# Reading an antibody interface on a DUF2591 domain-containing protein, one substitution at a time

The residue to look at first on this target is a tyrosine on a helix. It offers a flat aromatic face and a polar hydroxyl, and a lysine sits one helical turn further along. Beside them runs a strand rich in valine, and charged loops border the patch. A good binder therefore has to satisfy greasy and charged surfaces at once.

The target is a DUF2591 domain-containing protein from Nitrosomonadaceae, and the binder is an antibody Fv. Every structure and every outcome here is computed by a structure prediction model; nothing has been measured in the lab.

Target: MKVSELKDELLDYWVAKASDIAEVHVVDSNCLVNGSRWKPSVDWAQGGPIIEREGINLSHSLEPGSEHCTAYMRSGRHRQKGLTPLIAAMRCYVDFKFGDAVTD

Starting Fv, heavy then light chain: VH: QVQLVQSGAEVRKPGASVTVSCKTSGYTFTDFQIVWVRQAPGQGLEWMGVISRDDENNYFAQKFKGRVTLTRDTSTSTVFMELSSLRSDDTAIYYCARKAVLRYGKSLIEAYVFWGQGTLVTVSS VL: DIVMTQSPLSLPVTPGEAASISCRSSQSLLSLNGYSFLDWYLQKPGQSPQLLIYLESKRFTGVPHRFSGSGSGTEFTLKISRVEAEDVGVYYCMQSLGLPTFGQGTKVEIK

Residues are numbered sequentially along each chain, not by an antibody scheme. The tyrosine is target Y13 and the lysine is K17. The strand includes V24, H25, V26 and V27, while D20, A22 and E23 lie in a nearby loop. The model cannot place the starting Fv on the target with confidence, so its contacts are unknown. Each variant is compared with the baseline, meaning the best design so far.

## Heavy-chain S107K with light-chain F37Y

S107 sits in CDR-H3 and F37 in CDR-L1. With no reliable placement, neither has a known partner. S107K swaps a small polar side chain for a long, positive one, and F37Y adds a hydroxyl to an aromatic ring. The variant is inferior by the score, and the baseline stays. It is not placed reliably either, so the contacts cannot say which substitution is expected to hurt.

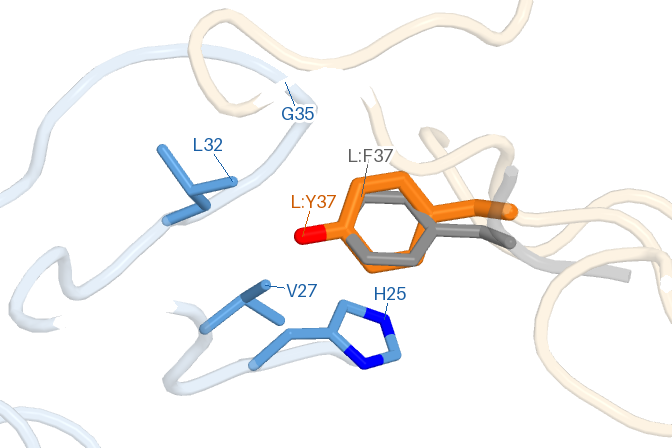
Close-up of light-chain F37Y near target H25, V27, L32 and G35, with the old side chain in gray, the new one in orange and the target's residues in blue. Here and below, any dashes link polar atoms that lie close in one sampled model; some don't hold up in repeat predictions, and the text doesn't count them.

## Heavy-chain S107N with heavy-chain I109F

Both positions are in CDR-H3, again with no known contacts. S107N keeps the side chain polar but enlarges it; I109F replaces a branched aliphatic with a bulkier aromatic. This pair is also expected to hurt, and the baseline is unchanged. The model still finds no trustworthy placement, so the cause stays open.

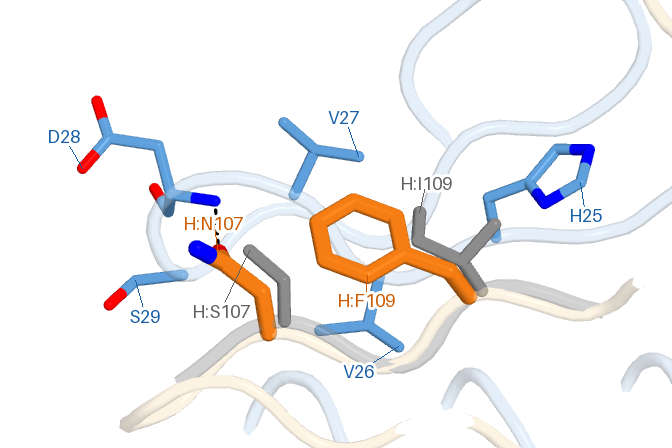
Close-up of heavy-chain S107N and I109F near target H25, V26, V27, D28 and S29.

## Heavy-chain D54V with heavy-chain K106H

D54 is in CDR-H2 and K106 in CDR-H3, both without assigned partners. D54V removes a negative charge, and K106H trades a long cationic chain for a smaller ring. By the score, the variant is level with the baseline, which is kept. Without a dependable pose, this could mean two neutral changes or two that cancel.

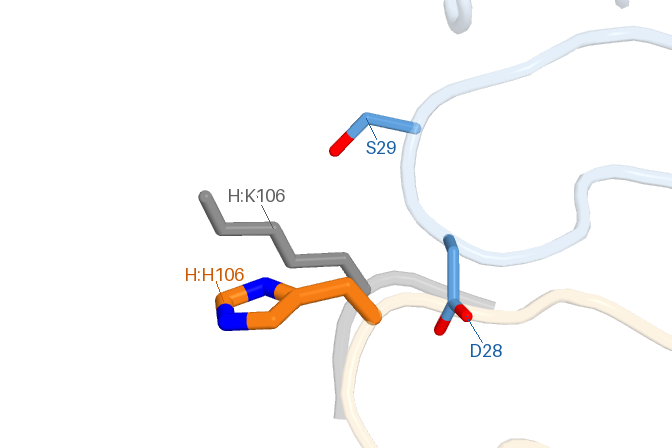
Close-up of heavy-chain K106H near target D28 and S29.

## Heavy-chain I109N

Here I109 changes alone, from an aliphatic side chain to a polar amide. Its contacts are still unknown. The variant is inferior by the score, so I109 stays. No contacts emerge to explain this, but the loss of a hydrophobic side chain is a plausible cause.

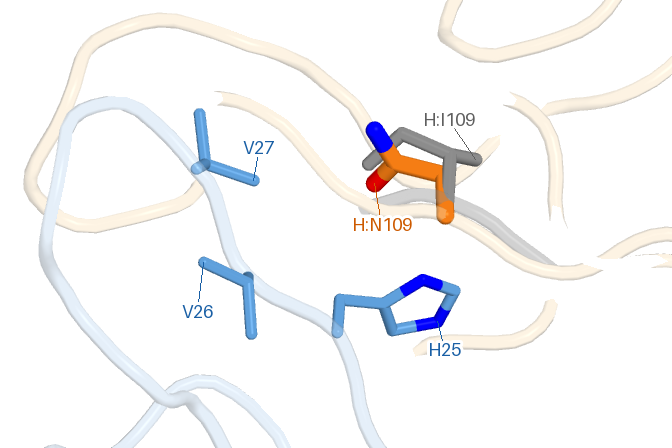
Close-up of heavy-chain I109N near target H25, V26 and V27.

## Heavy-chain S52N with light-chain L32E

S52 lies in CDR-H2 and L32 in CDR-L1. Neither has a known contact in the baseline. S52N lengthens a polar side chain, while L32E turns a greasy one into an acid.

The variant is superior by the score and becomes the new baseline. It also gains a confident modelled pose. Light-chain E32 now forms a salt bridge with target R37, bonds to that residue's backbone, lies against S36 and R37, and pairs backbone to backbone with G35. Heavy-chain N52 has no lasting contact. Opposite charges probably make E32 a good match for R37, though the two substitutions are not tested apart.

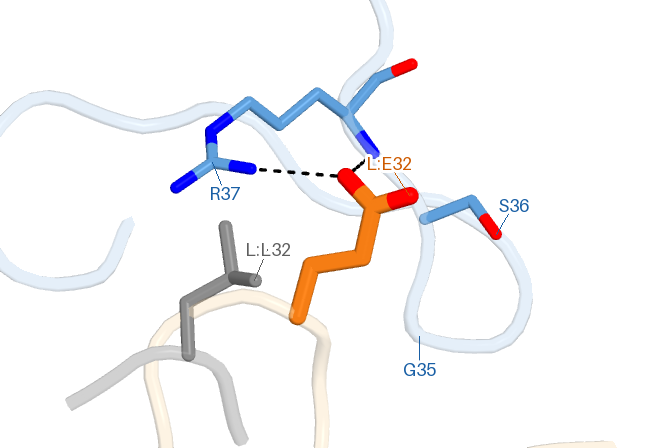
Close-up of light-chain L32E near target G35, S36 and R37, with the old binder laid onto the new pose.

## Heavy-chain D31H

D31, in CDR-H1, hydrogen-bonds to target T103 and rests against it. Histidine replaces the acid with a ring. The score barely distinguishes the two, and the baseline keeps D31. H31 moves its contacts to F98, including a bond to that residue's backbone. Heavy-chain R53 gains a salt bridge with D20, but light-chain S31 and L97 lose contacts with L32 and G35. These gains and losses may offset each other.

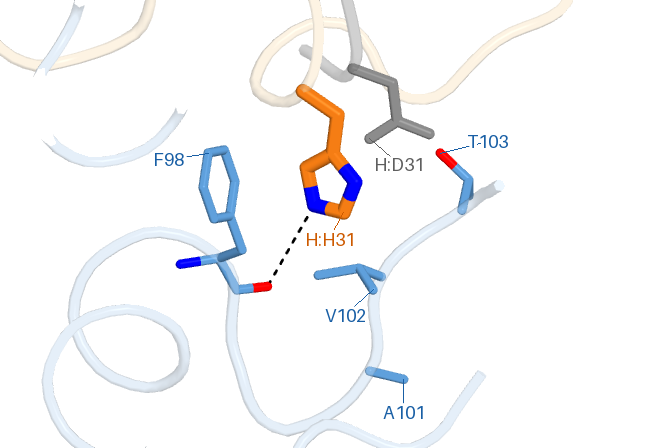
Close-up of heavy-chain D31H near target F98, A101, V102 and T103.

## Light-chain S31D with light-chain L97G

In the baseline, S31 of CDR-L1 sits against target L32 and G35, and L97 of CDR-L3 covers N34 and G35. S31D adds a negative charge, and L97G removes a side chain altogether. The modelled interface deteriorates badly, and the baseline stands. The model loses its confident placement, so no new contacts can be read. Lost hydrophobic cover and a charge beside L32 are both plausible causes, and the pair cannot separate them.

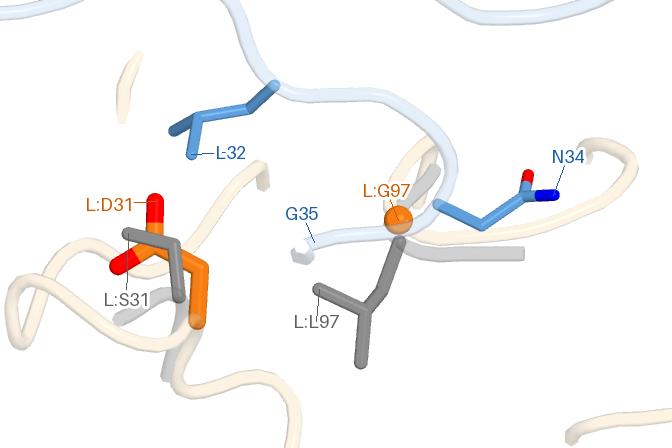
Close-up of light-chain S31D and L97G near target L32, N34 and G35.

## Heavy-chain R53L with heavy-chain L108Q

R53, in CDR-H2, hydrogen-bonds to the backbone of target K97 and lies along F98. L108, in CDR-H3, pairs backbone to backbone with V26 and covers it. The variant swaps their characters: the arginine becomes greasy and the leucine polar. It is far inferior by the score and is not carried forward. The confident pose disappears. R53L gives up hydrogen-bonding ability, and L108Q sets an amide where the partner is a valine, so either could contribute.

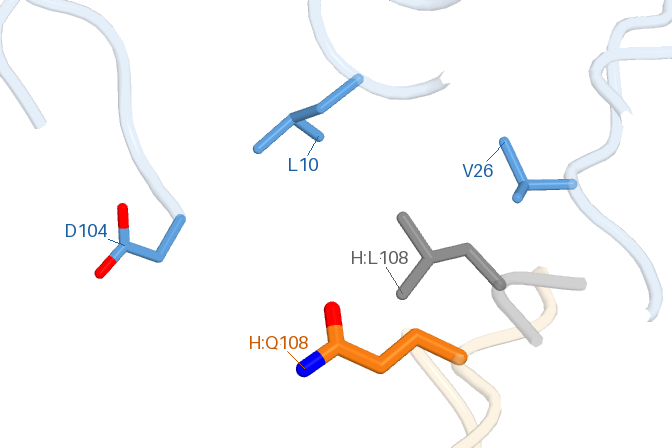
Close-up of heavy-chain L108Q near target L10, V26 and D104, with the variant laid onto the earlier design's pose.

## Heavy-chain F32H with heavy-chain D54N

F32, in CDR-H1, has no lasting target contact, while D54 forms a salt bridge with target K97. F32H brings in a more polar ring, and D54N removes the charge.

The variant is superior by the score and becomes the baseline, even though N54 now only grazes K97. Elsewhere, heavy-chain N57 hydrogen-bonds to K97, N52 to the backbone of K17, and W47 covers A22, while S107 drops its bond to D28. Those rearrangements may compensate for the lost salt bridge, but the direct contacts do not explain the gain.

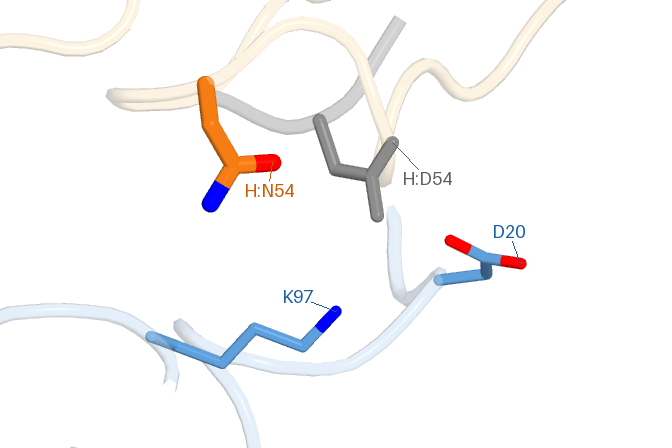
Close-up of heavy-chain D54N near target D20 and K97.

## Heavy-chain K99R

K99, in CDR-H3, forms a salt bridge with target E23 and hydrogen-bonds to the backbone of A22. Arginine keeps the positive charge on a bulkier group. Even so, the variant is inferior by the score, and K99 stays. R99 retains both contacts but now sits near K17, another positive charge. That repulsion is a likely reason, although several contacts elsewhere shift too.

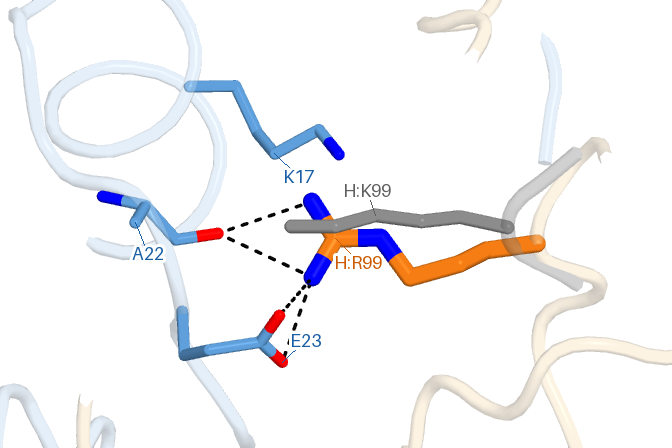
Close-up of heavy-chain K99R near target K17, A22 and E23.

## Heavy-chain L108I with light-chain G98K

L108 still pairs with the backbone of target V26 and covers its side chain. G98, in CDR-L3, only brushes E23 and N34. L108I is a subtle change of shape; G98K adds a long, positive side chain. The outcome is a tie, and neither substitution is kept. I108 preserves the V26 contacts and reaches Y13, while K98 touches no more than glycine did. Similar hydrophobicity at 108 fits the small effect.

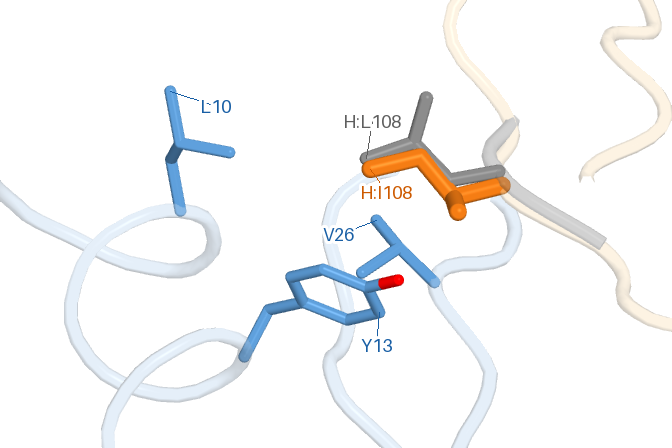
Close-up of heavy-chain L108I near target L10, Y13 and V26.

## Heavy-chain N52M

N52 now hydrogen-bonds to the backbone of target K17. Methionine gives up that bond for a longer, greasy side chain. This lone substitution is far superior by the score and joins the baseline. M52 lies against D20 and A22, and Y59 and S107 of the heavy chain gain bonds to the backbones of D20 and D28. Hydrophobic contact with A22 probably suits this spot better than the polar amide.

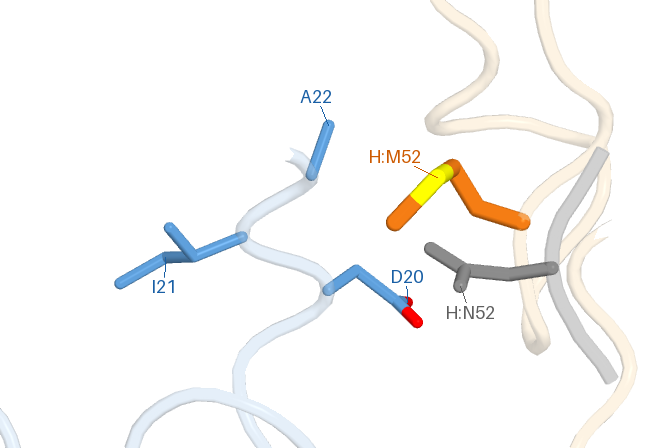
Close-up of heavy-chain N52M near target D20, I21 and A22, with the old binder laid onto the new pose.

## Heavy-chain V101P with light-chain G98K

V101, in CDR-H3, makes only marginal contact with target Y13 and D104, and G98 is again at the edge of E23 and N34. Proline restricts the loop backbone; lysine returns at 98. The modelled interface improves, and both substitutions enter the baseline. Their own contacts stay marginal, so they do not explain the result. Elsewhere, heavy-chain L108 reaches Y13, E110 reaches H25, and light-chain L55 reaches V27. A stiffer loop might help, but the pair leaves that unproven.

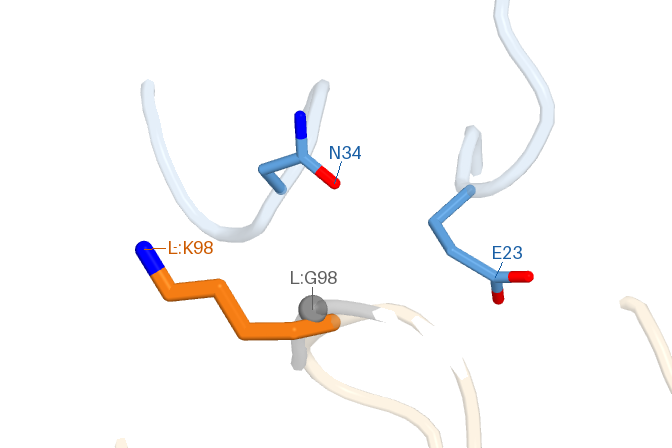
Close-up of light-chain G98K near target E23 and N34.

## Heavy-chain M52N with light-chain P100S

M52 covers target D20 and A22, while P100, in CDR-L3, lies against E23. This variant restores asparagine at 52 and puts a small polar serine at 100. It is inferior by the score, so M52 and P100 remain. N52 keeps D20 but loses A22, and S100 exchanges its packing for a hydrogen bond to E23. Lost hydrophobic contact at 52 fits the earlier N52M result, though P100S may also matter.

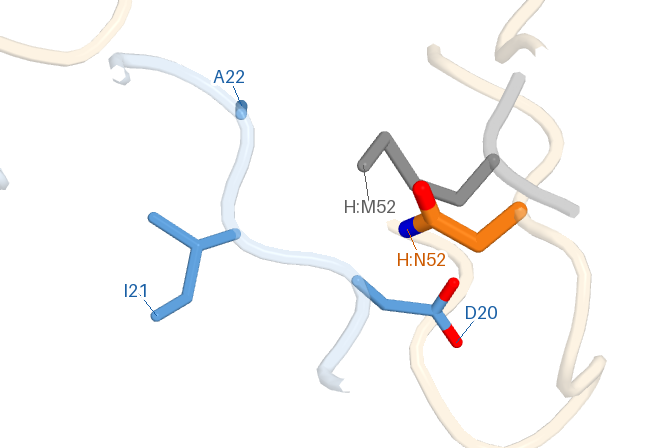
Close-up of heavy-chain M52N near target D20, I21 and A22.

## Heavy-chain D31H with heavy-chain L108I

D31 no longer has a lasting partner, and L108 covers target Y13 and V26 while pairing with the V26 backbone. Both substitutions have appeared before, but not together. The pair is expected to hurt, and the baseline holds. H31 reaches F98 and I108 keeps all of leucine's contacts, so the local picture does not account for the drop. Light-chain L97 does lose its contact with G35.

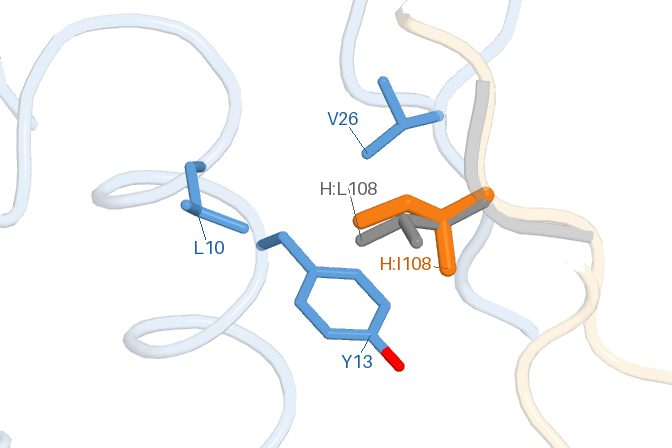
Close-up of heavy-chain L108I near target L10, Y13 and V26.

## Heavy-chain N54Y with heavy-chain E110L

N54 just grazes target D20. E110, in CDR-H3, is far busier: it forms a salt bridge with K17, hydrogen-bonds to Y13, and touches H25 through both backbone and side chain. The score is essentially unmoved, and the baseline stays. Y54 gains a backbone bond to D20 and lies against K97. L110 keeps the backbone bond to H25 and covers Y13, but cannot replace the salt bridge. New contacts may balance lost charge pairing.

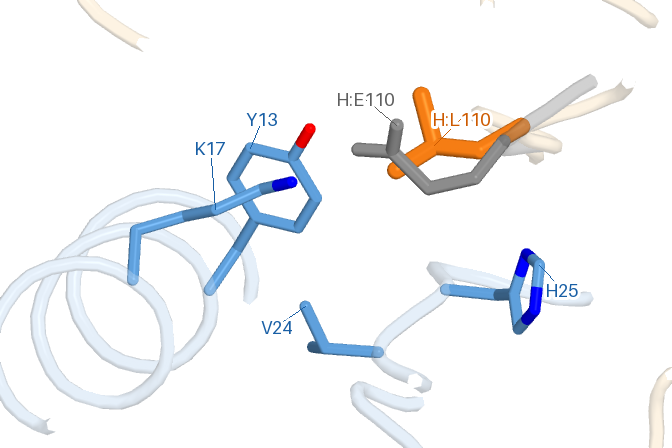
Close-up of heavy-chain E110L near target Y13, K17, V24 and H25.

## Heavy-chain N54R with heavy-chain L108N

N54 is still marginal beside target D20, and L108 still covers Y13 and V26. Arginine adds positive charge at 54, and asparagine makes 108 polar. The variant is far inferior by the score and is dropped. R54 gains no firm contact with D20. N108 keeps its V26 contacts but loses Y13, so a polar side chain in a hydrophobic spot is one likely cause.

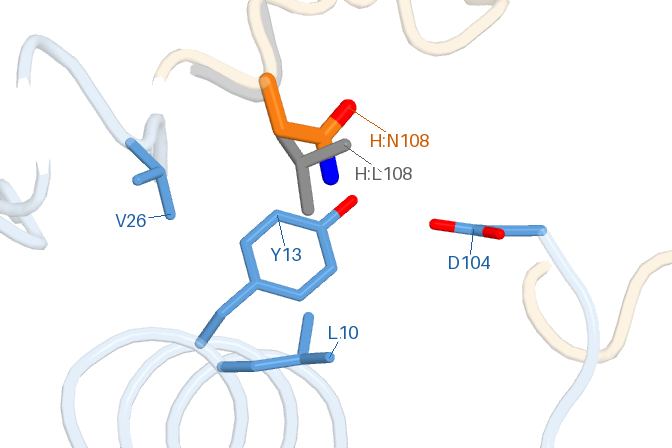
Close-up of heavy-chain L108N near target L10, Y13, V26 and D104.

## Heavy-chain P101Y with light-chain L97Y

P101 makes slight contact with target Y13 and D104, and L97 rests against G35. Tyrosine at both positions adds aromatic bulk and a hydroxyl. The modelled interface deteriorates severely, and the baseline survives. Yet Y101 sits more fully against Y13 and D104, and Y97 adds contacts with N34. Meanwhile, heavy-chain R53 loses its backbone bond to D20, and E110 loses its contacts with H25. The added bulk may disturb those neighbors, but the new contacts alone would not predict this result.

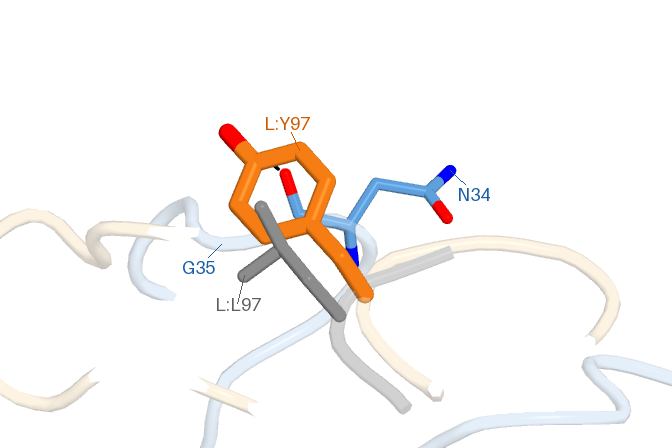
Close-up of light-chain L97Y near target N34 and G35.

## The final design

The best design overall is the baseline set by V101P with G98K. Relative to the start, it carries heavy-chain F32H, S52M, D54N and V101P, plus light-chain L32E and G98K. It is far superior to the start by the score, and its modelled interface is confident.

Final Fv, heavy then light chain: VH: QVQLVQSGAEVRKPGASVTVSCKTSGYTFTDHQIVWVRQAPGQGLEWMGVIMRNDENNYFAQKFKGRVTLTRDTSTSTVFMELSSLRSDDTAIYYCARKAPLRYGKSLIEAYVFWGQGTLVTVSS VL: DIVMTQSPLSLPVTPGEAASISCRSSQSLLSENGYSFLDWYLQKPGQSPQLLIYLESKRFTGVPHRFSGSGSGTEFTLKISRVEAEDVGVYYCMQSLKLPTFGQGTKVEIK

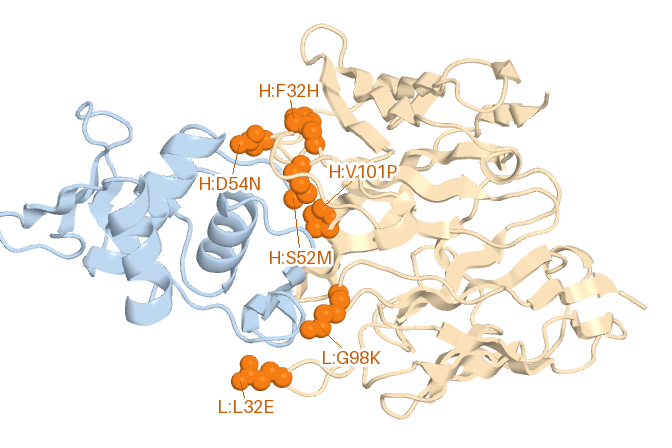
The whole final complex, with the target in pale blue, the binder in pale orange and the side chains that differ from the start as orange spheres.

## What this target wants from a binder

The predictions favor a greasy side chain at heavy-chain 52, against target A22 and D20. This is the clearest lesson: methionine beats asparagine when changed alone, and the reversal, made alongside P100S, also scores worse.

Heavy-chain 108 should stay aliphatic to cover Y13 and V26. Isoleucine is less settled than leucine, with one tie and one loss in pairs, while glutamine and asparagine both appear in variants that fare far worse.

Charge needs careful placement. Heavy-chain K99 pairs with E23, and arginine there is predicted to be worse even though it keeps that pairing. Light-chain E32 matches R37, although its benefit is not separated from S52N. Heavy-chain R53 bonds to the backbone of K97 and lies along F98; losing it coincides with a collapse, but L108Q changes at the same time. E110 pairs with K17, yet the tie with leucine, alongside N54Y, means the acid is not shown to be essential.

On the light chain, L97 seems best left as a mid-sized hydrophobic residue beside G35, since variants with glycine and tyrosine both fall sharply, each with a second change. Lysine at 98 is tolerated, with no firm contact to credit.

What to avoid, then, is polarity at heavy-chain 52 and 108, extra bulk near settled loops, and counting contacts as if each were a gain. Whether the final design truly binds remains a question for the lab.